The target is a tautomerase cis-CaaD-like domain-containing protein from Pleosporales, possibly just one of its domains.

Target sequence: MVFNVLEPALTRYISLREDLEGFLRDKYGQDHPNFDFEVEHDCDRWTFEAPEKVNDKDILRLIDELQAKGQPGQVAGY

Starting antibody Fv, with heavy (HC) and light (LC) chains each numbered sequentially: VH: QVQLVESGPGRVKPSQTLSLTCTVSGDSISDELAIWNWIRQPAGKELEWIGRIFSDGLARYNPSLKSRVTISVDRSKNEFSLTLNSVTAADTAVYFCGRKYLTTDIDYWGQGTLVTVSS VL: AIQMTQSPSTLSASVGDRVTITCRASQDVNGFVAWYQQKPGKAPKLLIYDASSLQSGVPTRFSGSGSGTEFTLTISSLQPDDFASYYCQQTYQLPTFGRGTKVEIK

Here is the predicted structure of the unmutated complex.
């Protein structure tokens, strides 16, 4: 288990605990079905436990998805 | 340092396809923390965001253009491209490419290239 | 889409003037507002991101403020190099720009 801290520059783009928890569950839940991520918001930072250090690129992908949610008809272009 | 340069034809006939390439130097297109953008500006009008792409090919498009636009990345050439189908005179604009790094906004812009849609 | 309403459209000012440009979002954008400067025939230049963060290399006479739906760009003492067009942008959702403010010599 690795302790993760998102810096304020990334944290401010993720407003809801549920969005970060959902991301972690989607990423790690299959291999760790009962894992407690212990998501907390402290001093303008998200903190959580995960099987590894979560890469900033994956956080940016989450932020991109959250921003697109507000646009009707927008679909991720894989 | 980081430089972006747009290239492509300056003139496109109505109903044809507009194709542009942005060549990146001083940075790698494969940088996983960078987001590569296309923006346009018709003469005397506001800037319009066209779309953006990550190095792995994940793209987002302006809903008003989504049916006609494709953005792609070529990691081997350190380039990304714009394709806009079925152009009309309303697509005449200066086209810019731009880099967004991490959560900052677009910090490096190309000089822009004018594309005129006319017969 | 989130509309950014920018005012004034044109502003006449003299060197040394304090200039204030406003931008109103059609909904709360959580402070995700950028400001760009653009000179004729040139690409935009990023001045301010996250409503109030000064981009590296931008003179300190530029400042940004605001929250919720109301945002301002201020030039504390206008310089000759500052006669340009200025654009706000929201990035809370997919990006949209204001229509711009042209700052002209009086």
């Amino acid at each position: 288990m690795v302790f993760n801290v998102l810096e304020p520059a990334l944290t401010r783009y993720i407003s809801l605990r549920e969005d970060l928890e959902g991301f972690l569950r989607d990423k790690y839940g299959q291999d760790h079905p009962n894992f407690d991520f212990e998501v907390e918001h402290d001093c303008d930072r998200w903190t959580f436990e995960a099987p590894e250090k979560v890469n900033d690129k994956d956080i940016l992908r989450l932020i991109d998805e959250l921003q697109a949610k507000g646009q009707p008809g927008q679909v991720a272009g894989y | 340092q980081v430089q972006l340069v747009e290239s492509g034809p300056g003139r496109v006939k109505p109903s044809q396809t507009l194709s542009l390439t942005c060549t990146v130097s001083g940075d790698s297109i494969s940088d996983e923390l960078a987001i590569w953008n296309w923006i346009r500006q018709p003469a005397g009008k506001e800037l319009e965001w066209i779309g953006r792409i990550f190095s792995d090919g994940l793209a987002r498009y302006n809903p008003s253009l989504k049916s006609r636009v494709t953005i792609s990345v070529d990691r081997s050439k350190n380039e990304f491209s714009l394709t806009l189908n079925s152009v009309t005179a309303a697509d005449t604009a200066v086209y810019f490419c731009g880099r967004k790094y991490l959560t900052t906004d677009i910090d490096y812009w190309g000089q822009g290239t004018l594309v005129t849609v006319s017969s | 889409a989130i509309q950014m309403t920018q005012s004034p459209s044109t502003l006449s000012a003299s060197v040394g003037d304090r200039v204030t440009i406003t931008c109103r979002a059609s909904q709360d954008v959580n402070g995700f507002v950028a400001w760009y400067q653009q000179k004729p025939g040139k690409a935009p230049k990023l001045l301010i991101y996250d409503a109030s963060s000064l981009q590296s290399g931008v003179p300190t006479r530029f400042s940004g403020s605001g929250s919720g739906t109301e945002f301002t760009l201020t030039i504390s003492s206008l310089q000759p190099d500052d006669f340009a067009s200025y654009y706000c942008q929201q990035t809370y959702q997919l990006p949209t720009f204001g229509r711009g403010t042209k700052v002209e010599i009086k």

All structures and outcomes here are computed predictions, not experimental measurements.

## Round 1: HC 61, LC 92

HC Y61W replaces a CDR-H2 tyrosine with no lasting target contact, and LC Y92R a CDR-L3 tyrosine that grazes target Gln67. Scoring suggests essentially unchanged binding, so the starting design remains the current lead. HC Trp61 reaches target Pro72, Gly73 and Gln74, while LC Arg92 only brushes the target. Extra contact with this loop need not bring a net gain.

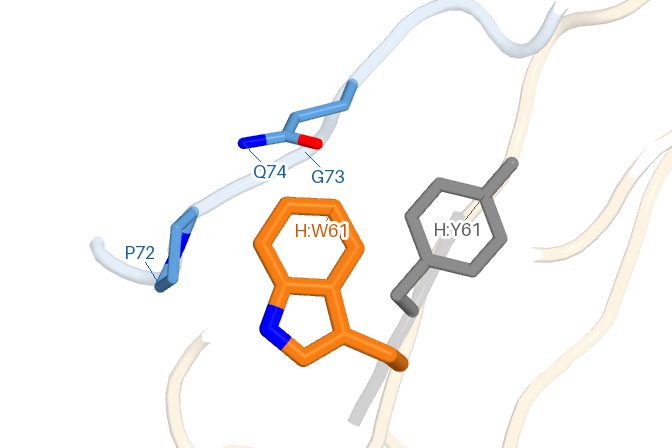
HC Y61W beside target Pro72, Gly73 and Gln74, with the old side chain gray, the new one orange and target residues blue. In every panel, a dashed line is a polar contact in that particular model; the text goes by what most predictions agree on, which may be fewer bonds.

## Round 2: HC 33

HC L33F changes a CDR-H1 leucine resting against the target's helical Asp56, Lys57 and Leu60. The variant's predicted affinity drops sharply, and it is set aside. No reliable binding geometry emerges; perhaps a rigid ring cannot fit where the smaller leucine does.

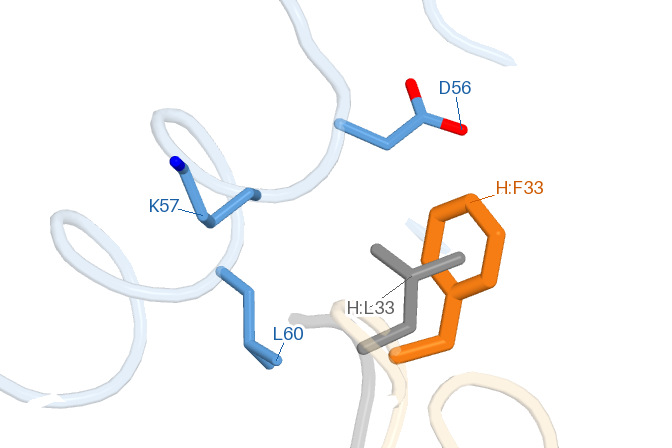
HC L33F with target Asp56, Lys57 and Leu60.

## Round 3: HC 60

HC R60P replaces a CDR-H2 arginine that forms a salt bridge with target Asp64 and contacts Ala68 and Gln74. Per the run, it appears to compromise predicted binding severely and is rejected. The complex cannot be modelled with confidence. Proline removes the charge and constrains the backbone, and either could be responsible.

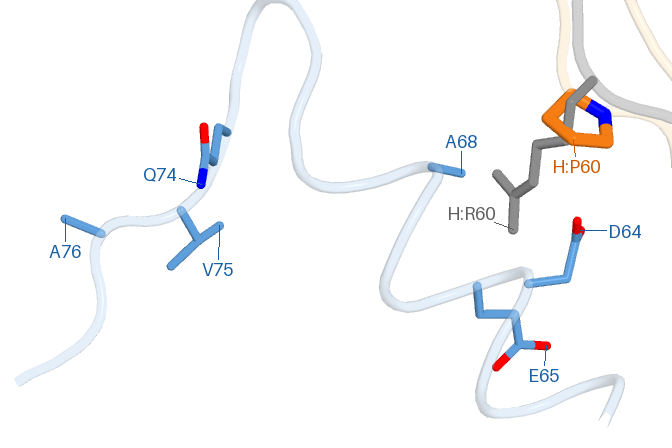
HC R60P near target Asp64, Ala68 and Gln74.

## Round 4: HC 58

HC L58H alters a CDR-H2 leucine lying against target Tyr78. Scoring suggests better binding, and this becomes the current lead. HC His58 rests on target Arg61 and hydrogen-bonds to both Arg61 and Asp64. Imidazole can donate and accept hydrogen bonds, which plausibly suits this charged pair, although the benefit may depend on the surrounding interface.

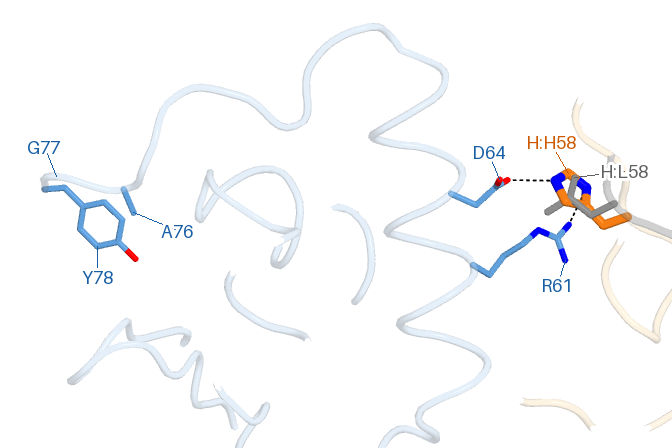
HC L58H with target Arg61, Asp64 and Tyr78.

## Round 5: HC 56 and 58, LC 31

HC D56P, HC H58I and LC G31A replace, respectively, a salt-bridge partner of target Arg61, the histidine bonded to target Arg61 and Asp64, and a glycine skimming target Arg12. Predicted affinity falls steeply, and the lead stands. The variant finds no dependable placement. Removing two polar partners of target Arg61 is a plausible cause, but the three effects cannot be separated.

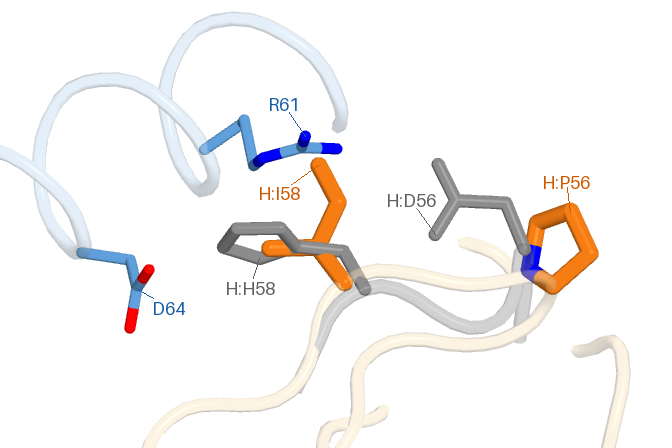
HC H58I and D56P, overlaid on the earlier design's pose, with target Arg61 and Asp64.

## Round 6: HC 54, LC 50

HC F54Y adds a hydroxyl to a ring contacting target Leu60, Arg61 and Asp64. LC D50W replaces a CDR-L2 aspartate hydrogen-bonded to target Tyr13. The pair appears to weaken modelled binding and is dropped. HC Tyr54 hydrogen-bonds to target Asp64 but leaves Leu60 and Arg61. LC Trp50 keeps the bond to target Tyr13 and meets Ala9 and Arg12. Meanwhile, HC Thr103 loses its packing with target Tyr13, and LC Tyr92 its bond to target Gly73, so added bulk may displace useful neighbors.

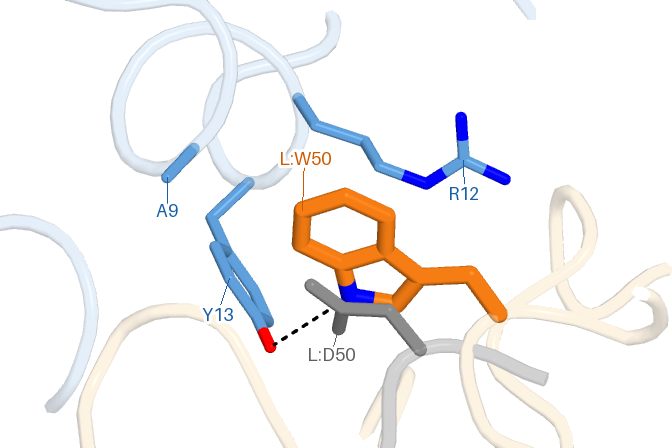
LC D50W with target Ala9, Arg12 and Tyr13.

## Round 7: LC 92

LC Y92N changes a tyrosine that, in the current lead, lies against target Gln71 and Pro72 and hydrogen-bonds to the Gly73 backbone. Scoring suggests poorer binding, so tyrosine stays. LC Asn92 merely grazes target Gln67 and is probably too short to reach the loop.

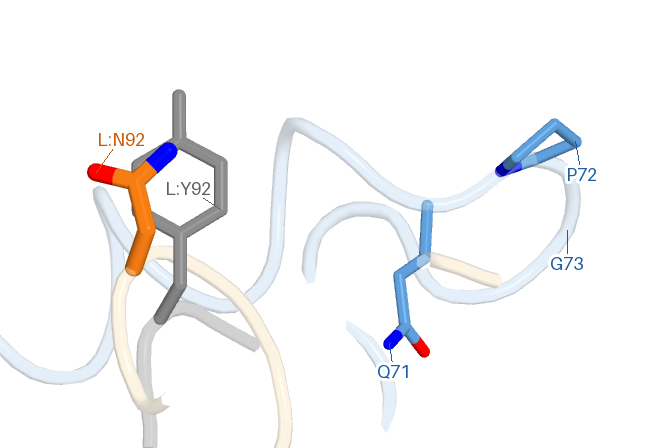
LC Y92N with target Gln71, Pro72 and Gly73.

## Round 8: HC 56, LC 93

HC D56Y removes the salt bridge to target Arg61, while LC Q93T shortens a glutamine hydrogen-bonded to the target's Gly70 backbone. Predicted affinity decreases greatly, and neither is kept. HC Tyr56 lies against target Lys57 and Arg61, and LC Thr93 against target Gly70 and Gln71. The binder shifts, and HC Glu32 loses its salt bridge to target Lys57. The new packing seems a poor exchange for two charge pairs.

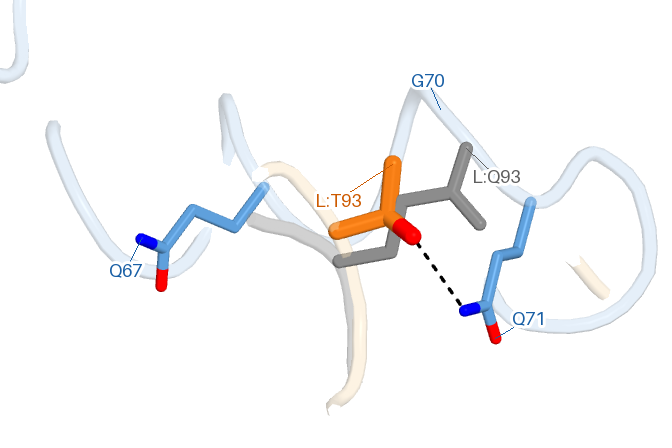
LC Q93T with target Gln67, Gly70 and Gln71.

## Round 9: HC 60, LC 30 and 31

HC R60Q neutralizes the arginine paired with target Asp64. LC N30D and LC G31E put acids at two CDR-L1 positions that lightly touch target Arg12. Per the run, the set appears to damage predicted binding badly and is discarded. No trustworthy complex forms. Loss of the arginine again is suggestive, though the new acids could also contribute.

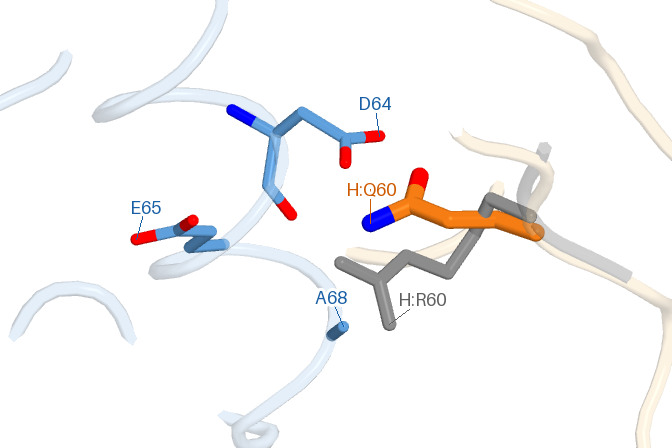
HC R60Q, superimposed on the earlier design's pose, with target Asp64, Glu65 and Ala68.

## Round 10: LC 32, 33 and 93

LC F32A trims a CDR-L1 ring resting on target Arg12 and Tyr13. LC V33L changes a residue without steady target contact, and LC Q93R replaces the glutamine bonded to target Gly70. Scoring suggests much better binding, and all three enter the current lead.

LC Ala32 still touches target Tyr13, LC Leu33 stays off the interface, and LC Arg93 lies along target Gln67. Three hydrogen bonds appear: LC Asn30 to the target's Arg12 backbone, LC Thr91 to target Tyr13, and LC Tyr92 to target Ser15. HC Thr103 and LC Asp50 give up their bonds to target Tyr13. Removing the ring may let the light chain settle more favorably, but no substitution is tested alone.

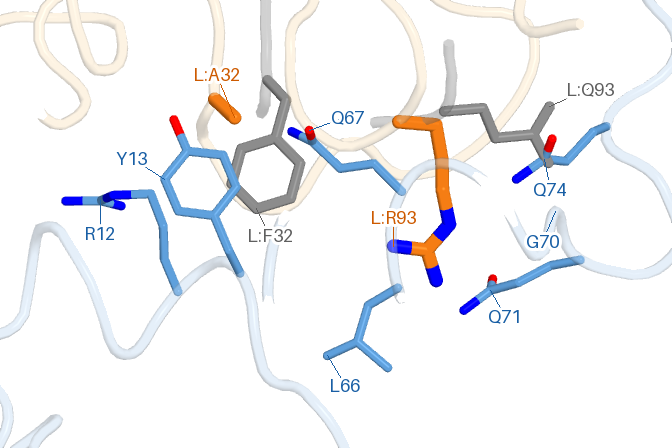
LC Q93R and F32A near target Arg12, Tyr13 and Gln67.

## Round 11: HC 32 and 102, LC 91

HC E32D shortens the salt-bridge partner of target Lys57, and HC L102G removes a CDR-H3 side chain contacting target Asp56 and Leu60. LC T91D replaces a threonine bonded to target Tyr13 and Gln67. Predicted affinity is roughly maintained, and the lead is unchanged. HC Asp32 loses the salt bridge and HC Gly102 scarcely reaches the target. LC Asp91 keeps both bonds and adds packing with target Tyr13, while HC Phe54 gains contact with target Leu60 and Arg61. Gains and losses may cancel.

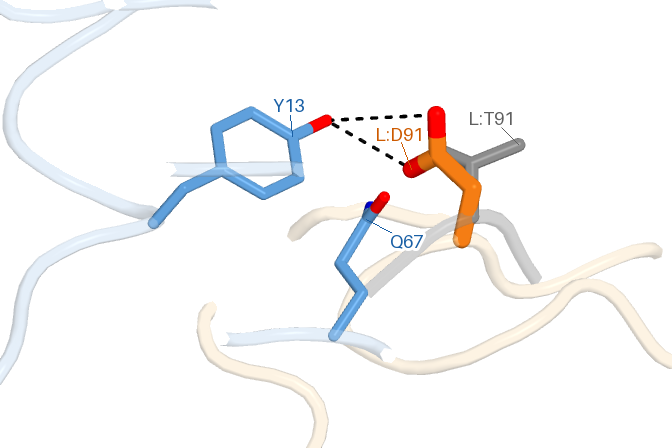
LC T91D with target Tyr13 and Gln67.

## Round 12: HC 54, 58 and 103

HC F54Y and HC H58D change two residues contacting target Asp64. HC T103D replaces a CDR-H3 threonine that bonds to the target's Ala9 backbone and rests against Leu10 and Tyr13. The combination appears to compromise predicted binding heavily and is rejected. HC Tyr54 moves to target Leu60 and Arg61, HC Asp58 forms a salt bridge with target Arg61, and HC Asp103 retains only target Ala9. A carboxylate may suit this largely nonpolar patch poorly, and another may be repelled by target Asp64.

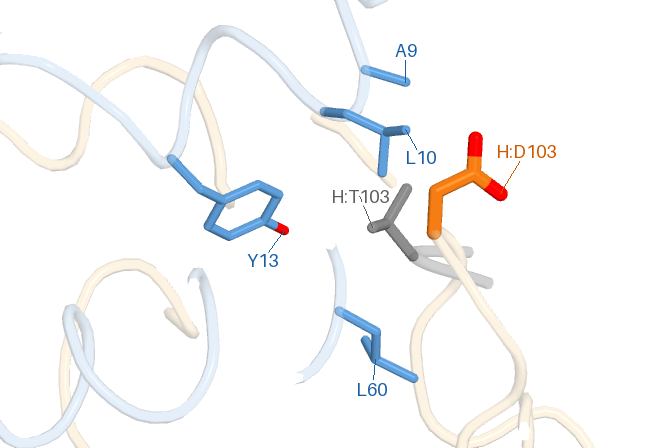
HC T103D with target Ala9, Leu10, Tyr13 and Leu60.

## Round 13: HC 54, 102 and 103

HC F54P, L102A and T103S shrink side chains touching, respectively, target Asp64, target Asp56 and Leu60, and target Ala9, Leu10 and Tyr13. Scoring suggests far poorer binding, so the lead holds. HC Pro54 makes no steady contact, the other two only skim the target, and HC His58 loses its hold on target Arg61 and Asp64. The combined loss of packing probably matters, and proline may also distort CDR-H2.

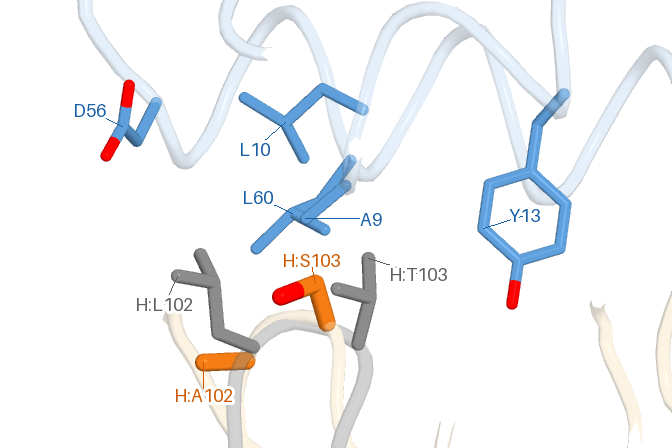
HC T103S and L102A near target Ala9, Leu10, Tyr13, Asp56 and Leu60.

## Round 14: HC 103

HC T103V swaps the hydroxyl bonded to the target's Ala9 backbone for a methyl group. Predicted affinity is about the same, and threonine is retained. HC Val103 sits against target Ala9 and Tyr13 without that bond, suggesting that the shared branched shape matters more than the hydroxyl.

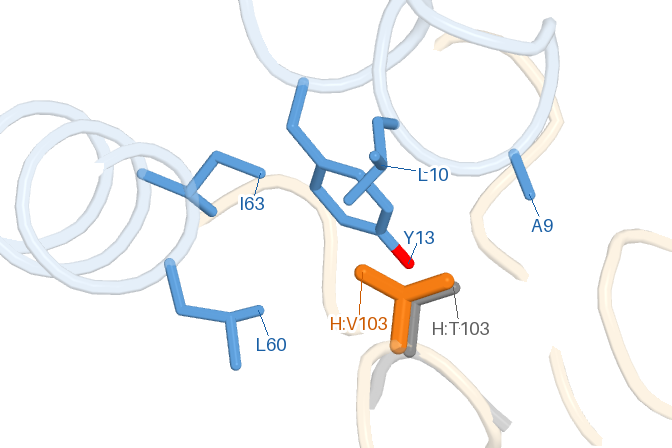
HC T103V near target Ala9, Leu10 and Tyr13.

## Round 15: HC 52, LC 93 and 94

HC R52I replaces a CDR-H2 arginine that pairs with target Asp64 and hydrogen-bonds to Gln67. LC R93N and LC L94V shorten residues resting on target Gln67, the leucine also touching Ala68. Per the run, these appear to undermine predicted binding severely and are dropped. The variant has no credible docked arrangement. The lost salt bridge is a reasonable suspect, but all three changes affect partners of target Gln67.

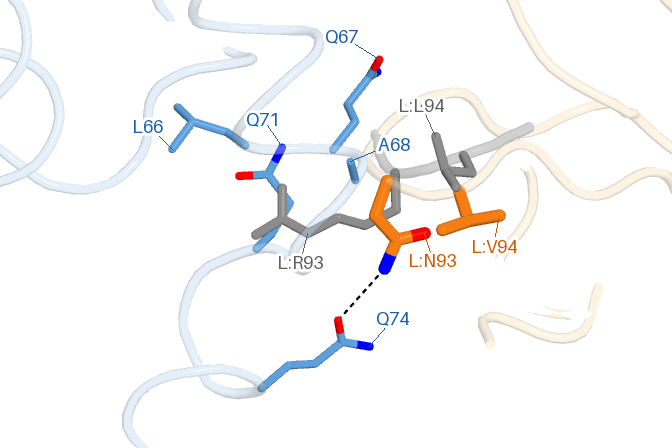
LC R93N and L94V near target Gln67, Ala68 and Gln71.

## Round 16: LC 91 and 93

LC T91D again replaces the threonine bonded to target Tyr13 and Gln67, now alongside LC R93G, which removes the side chain lying on target Gln67. Scoring suggests better binding, and the pair joins the current lead. LC Asp91 keeps both bonds and adds packing with target Tyr13. The LC Gly93 backbone bonds to target Gln67, and the LC Tyr92 backbone to target Gln67 and Gln71. Glycine's flexibility may let CDR-L3 present its main chain to these glutamines, though the credit cannot be divided.

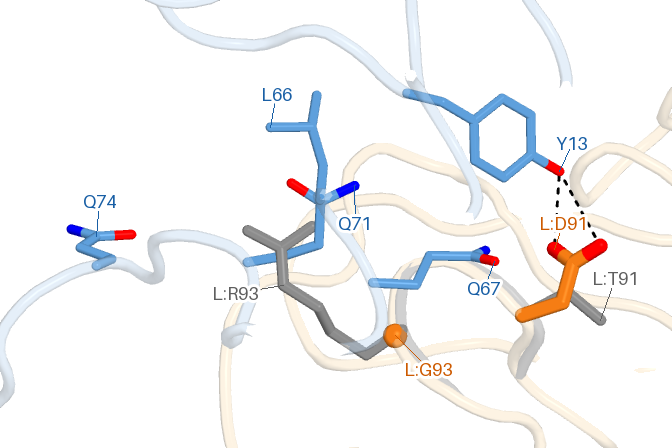
LC T91D and R93G near target Tyr13, Gln67 and Gln71.

## Round 17: HC 58

HC H58L restores leucine in place of the histidine that contacts target Arg61 and bonds to Asp64. Predicted affinity is essentially maintained, and histidine stays. HC Leu58 still touches target Arg61 but cannot make the bond. New contacts, HC Phe54 with target Leu60 and LC Asp28 with target Gln74, may compensate. Histidine's earlier advantage thus seems to depend on context.

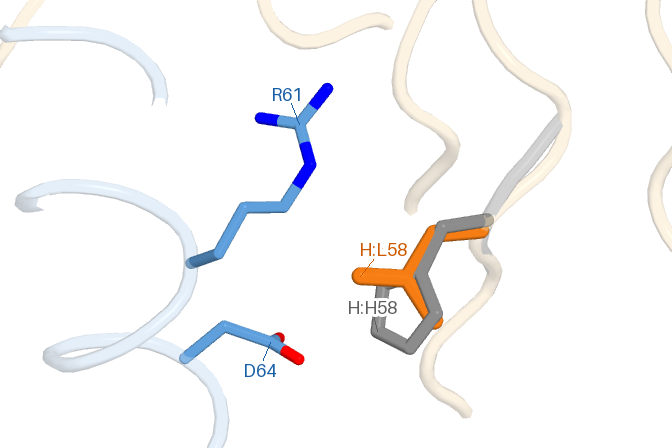
HC H58L with target Arg61 and Asp64.

## Round 18: HC 56 and 60, LC 94

HC D56E lengthens the partner of target Arg61, HC R60I removes a salt bridge to target Asp64, and LC L94M changes a leucine against target Gln67 and Ala68. The set appears to compromise predicted binding greatly and is not kept. Its placement on the target is uncertain, as with both other variants lacking HC Arg60, which makes that loss the likeliest cause.

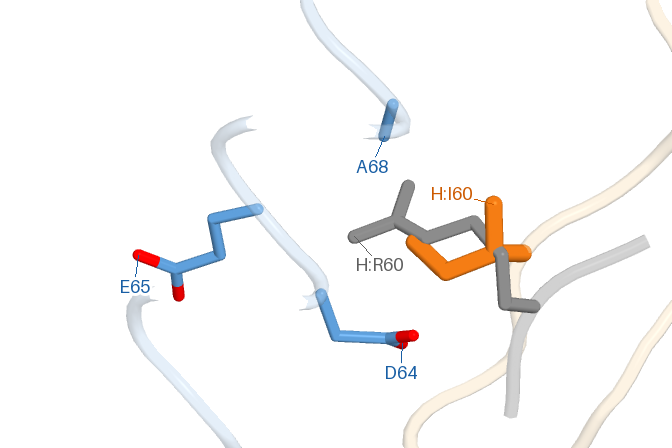
HC R60I with target Asp64, Glu65 and Ala68.

## What this target wants

The best design overall comes from round 16 and is predicted to bind far better than the start, with a confidently modelled interface. It carries HC L58H and LC F32A, V33L, T91D and Q93G.

Final sequence: VH: QVQLVESGPGRVKPSQTLSLTCTVSGDSISDELAIWNWIRQPAGKELEWIGRIFSDGHARYNPSLKSRVTISVDRSKNEFSLTLNSVTAADTAVYFCGRKYLTTDIDYWGQGTLVTVSS VL: AIQMTQSPSTLSASVGDRVTITCRASQDVNGALAWYQQKPGKAPKLLIYDASSLQSGVPTRFSGSGSGTEFTLTISSLQPDDFASYYCQQDYGLPTFGRGTKVEIK

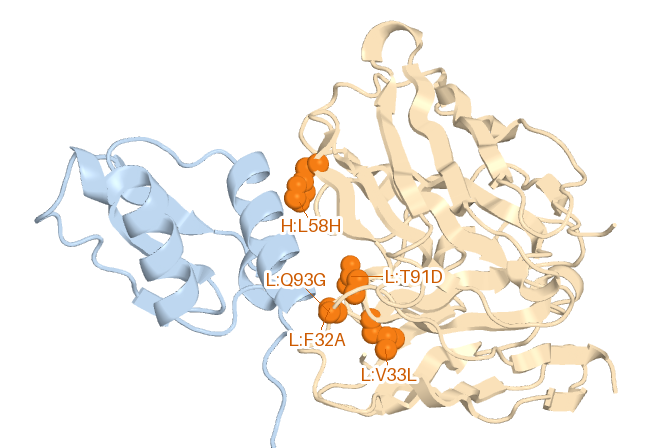
The final complex, with the target pale blue, the binder pale orange and side chains that differ from the start as orange spheres.

The predictions favor complementary charges along the target helix bearing Arg61 and Asp64. HC Arg52 and Arg60 pair with target Asp64, and HC Asp56 with target Arg61. Every variant replacing one of these three fares far worse, although only HC R60P is tested alone. HC Glu32 pairs with target Lys57 but seems less essential.

Nonpolar contacts favor a close fit: leucine at HC 33, a branched threonine or valine at HC 103, and probably phenylalanine at HC 54. HC 58 accepts histidine or leucine in the final setting.

Around target Arg12 and Tyr13, the favored light chain combines a small Ala32 with Asp50 and Asp91 as polar partners. Toward target Gln67 and the following loop, it offers the long reach of LC Tyr92, a flexible LC Gly93 and the nonpolar LC Leu94. Most of these preferences rest on grouped substitutions.

The predictions argue against prolines in CDR-H2, phenylalanine at HC 33, asparagine at LC 92, trimming several heavy-chain packing residues together, and giving up the salt bridges to target Arg61 and Asp64.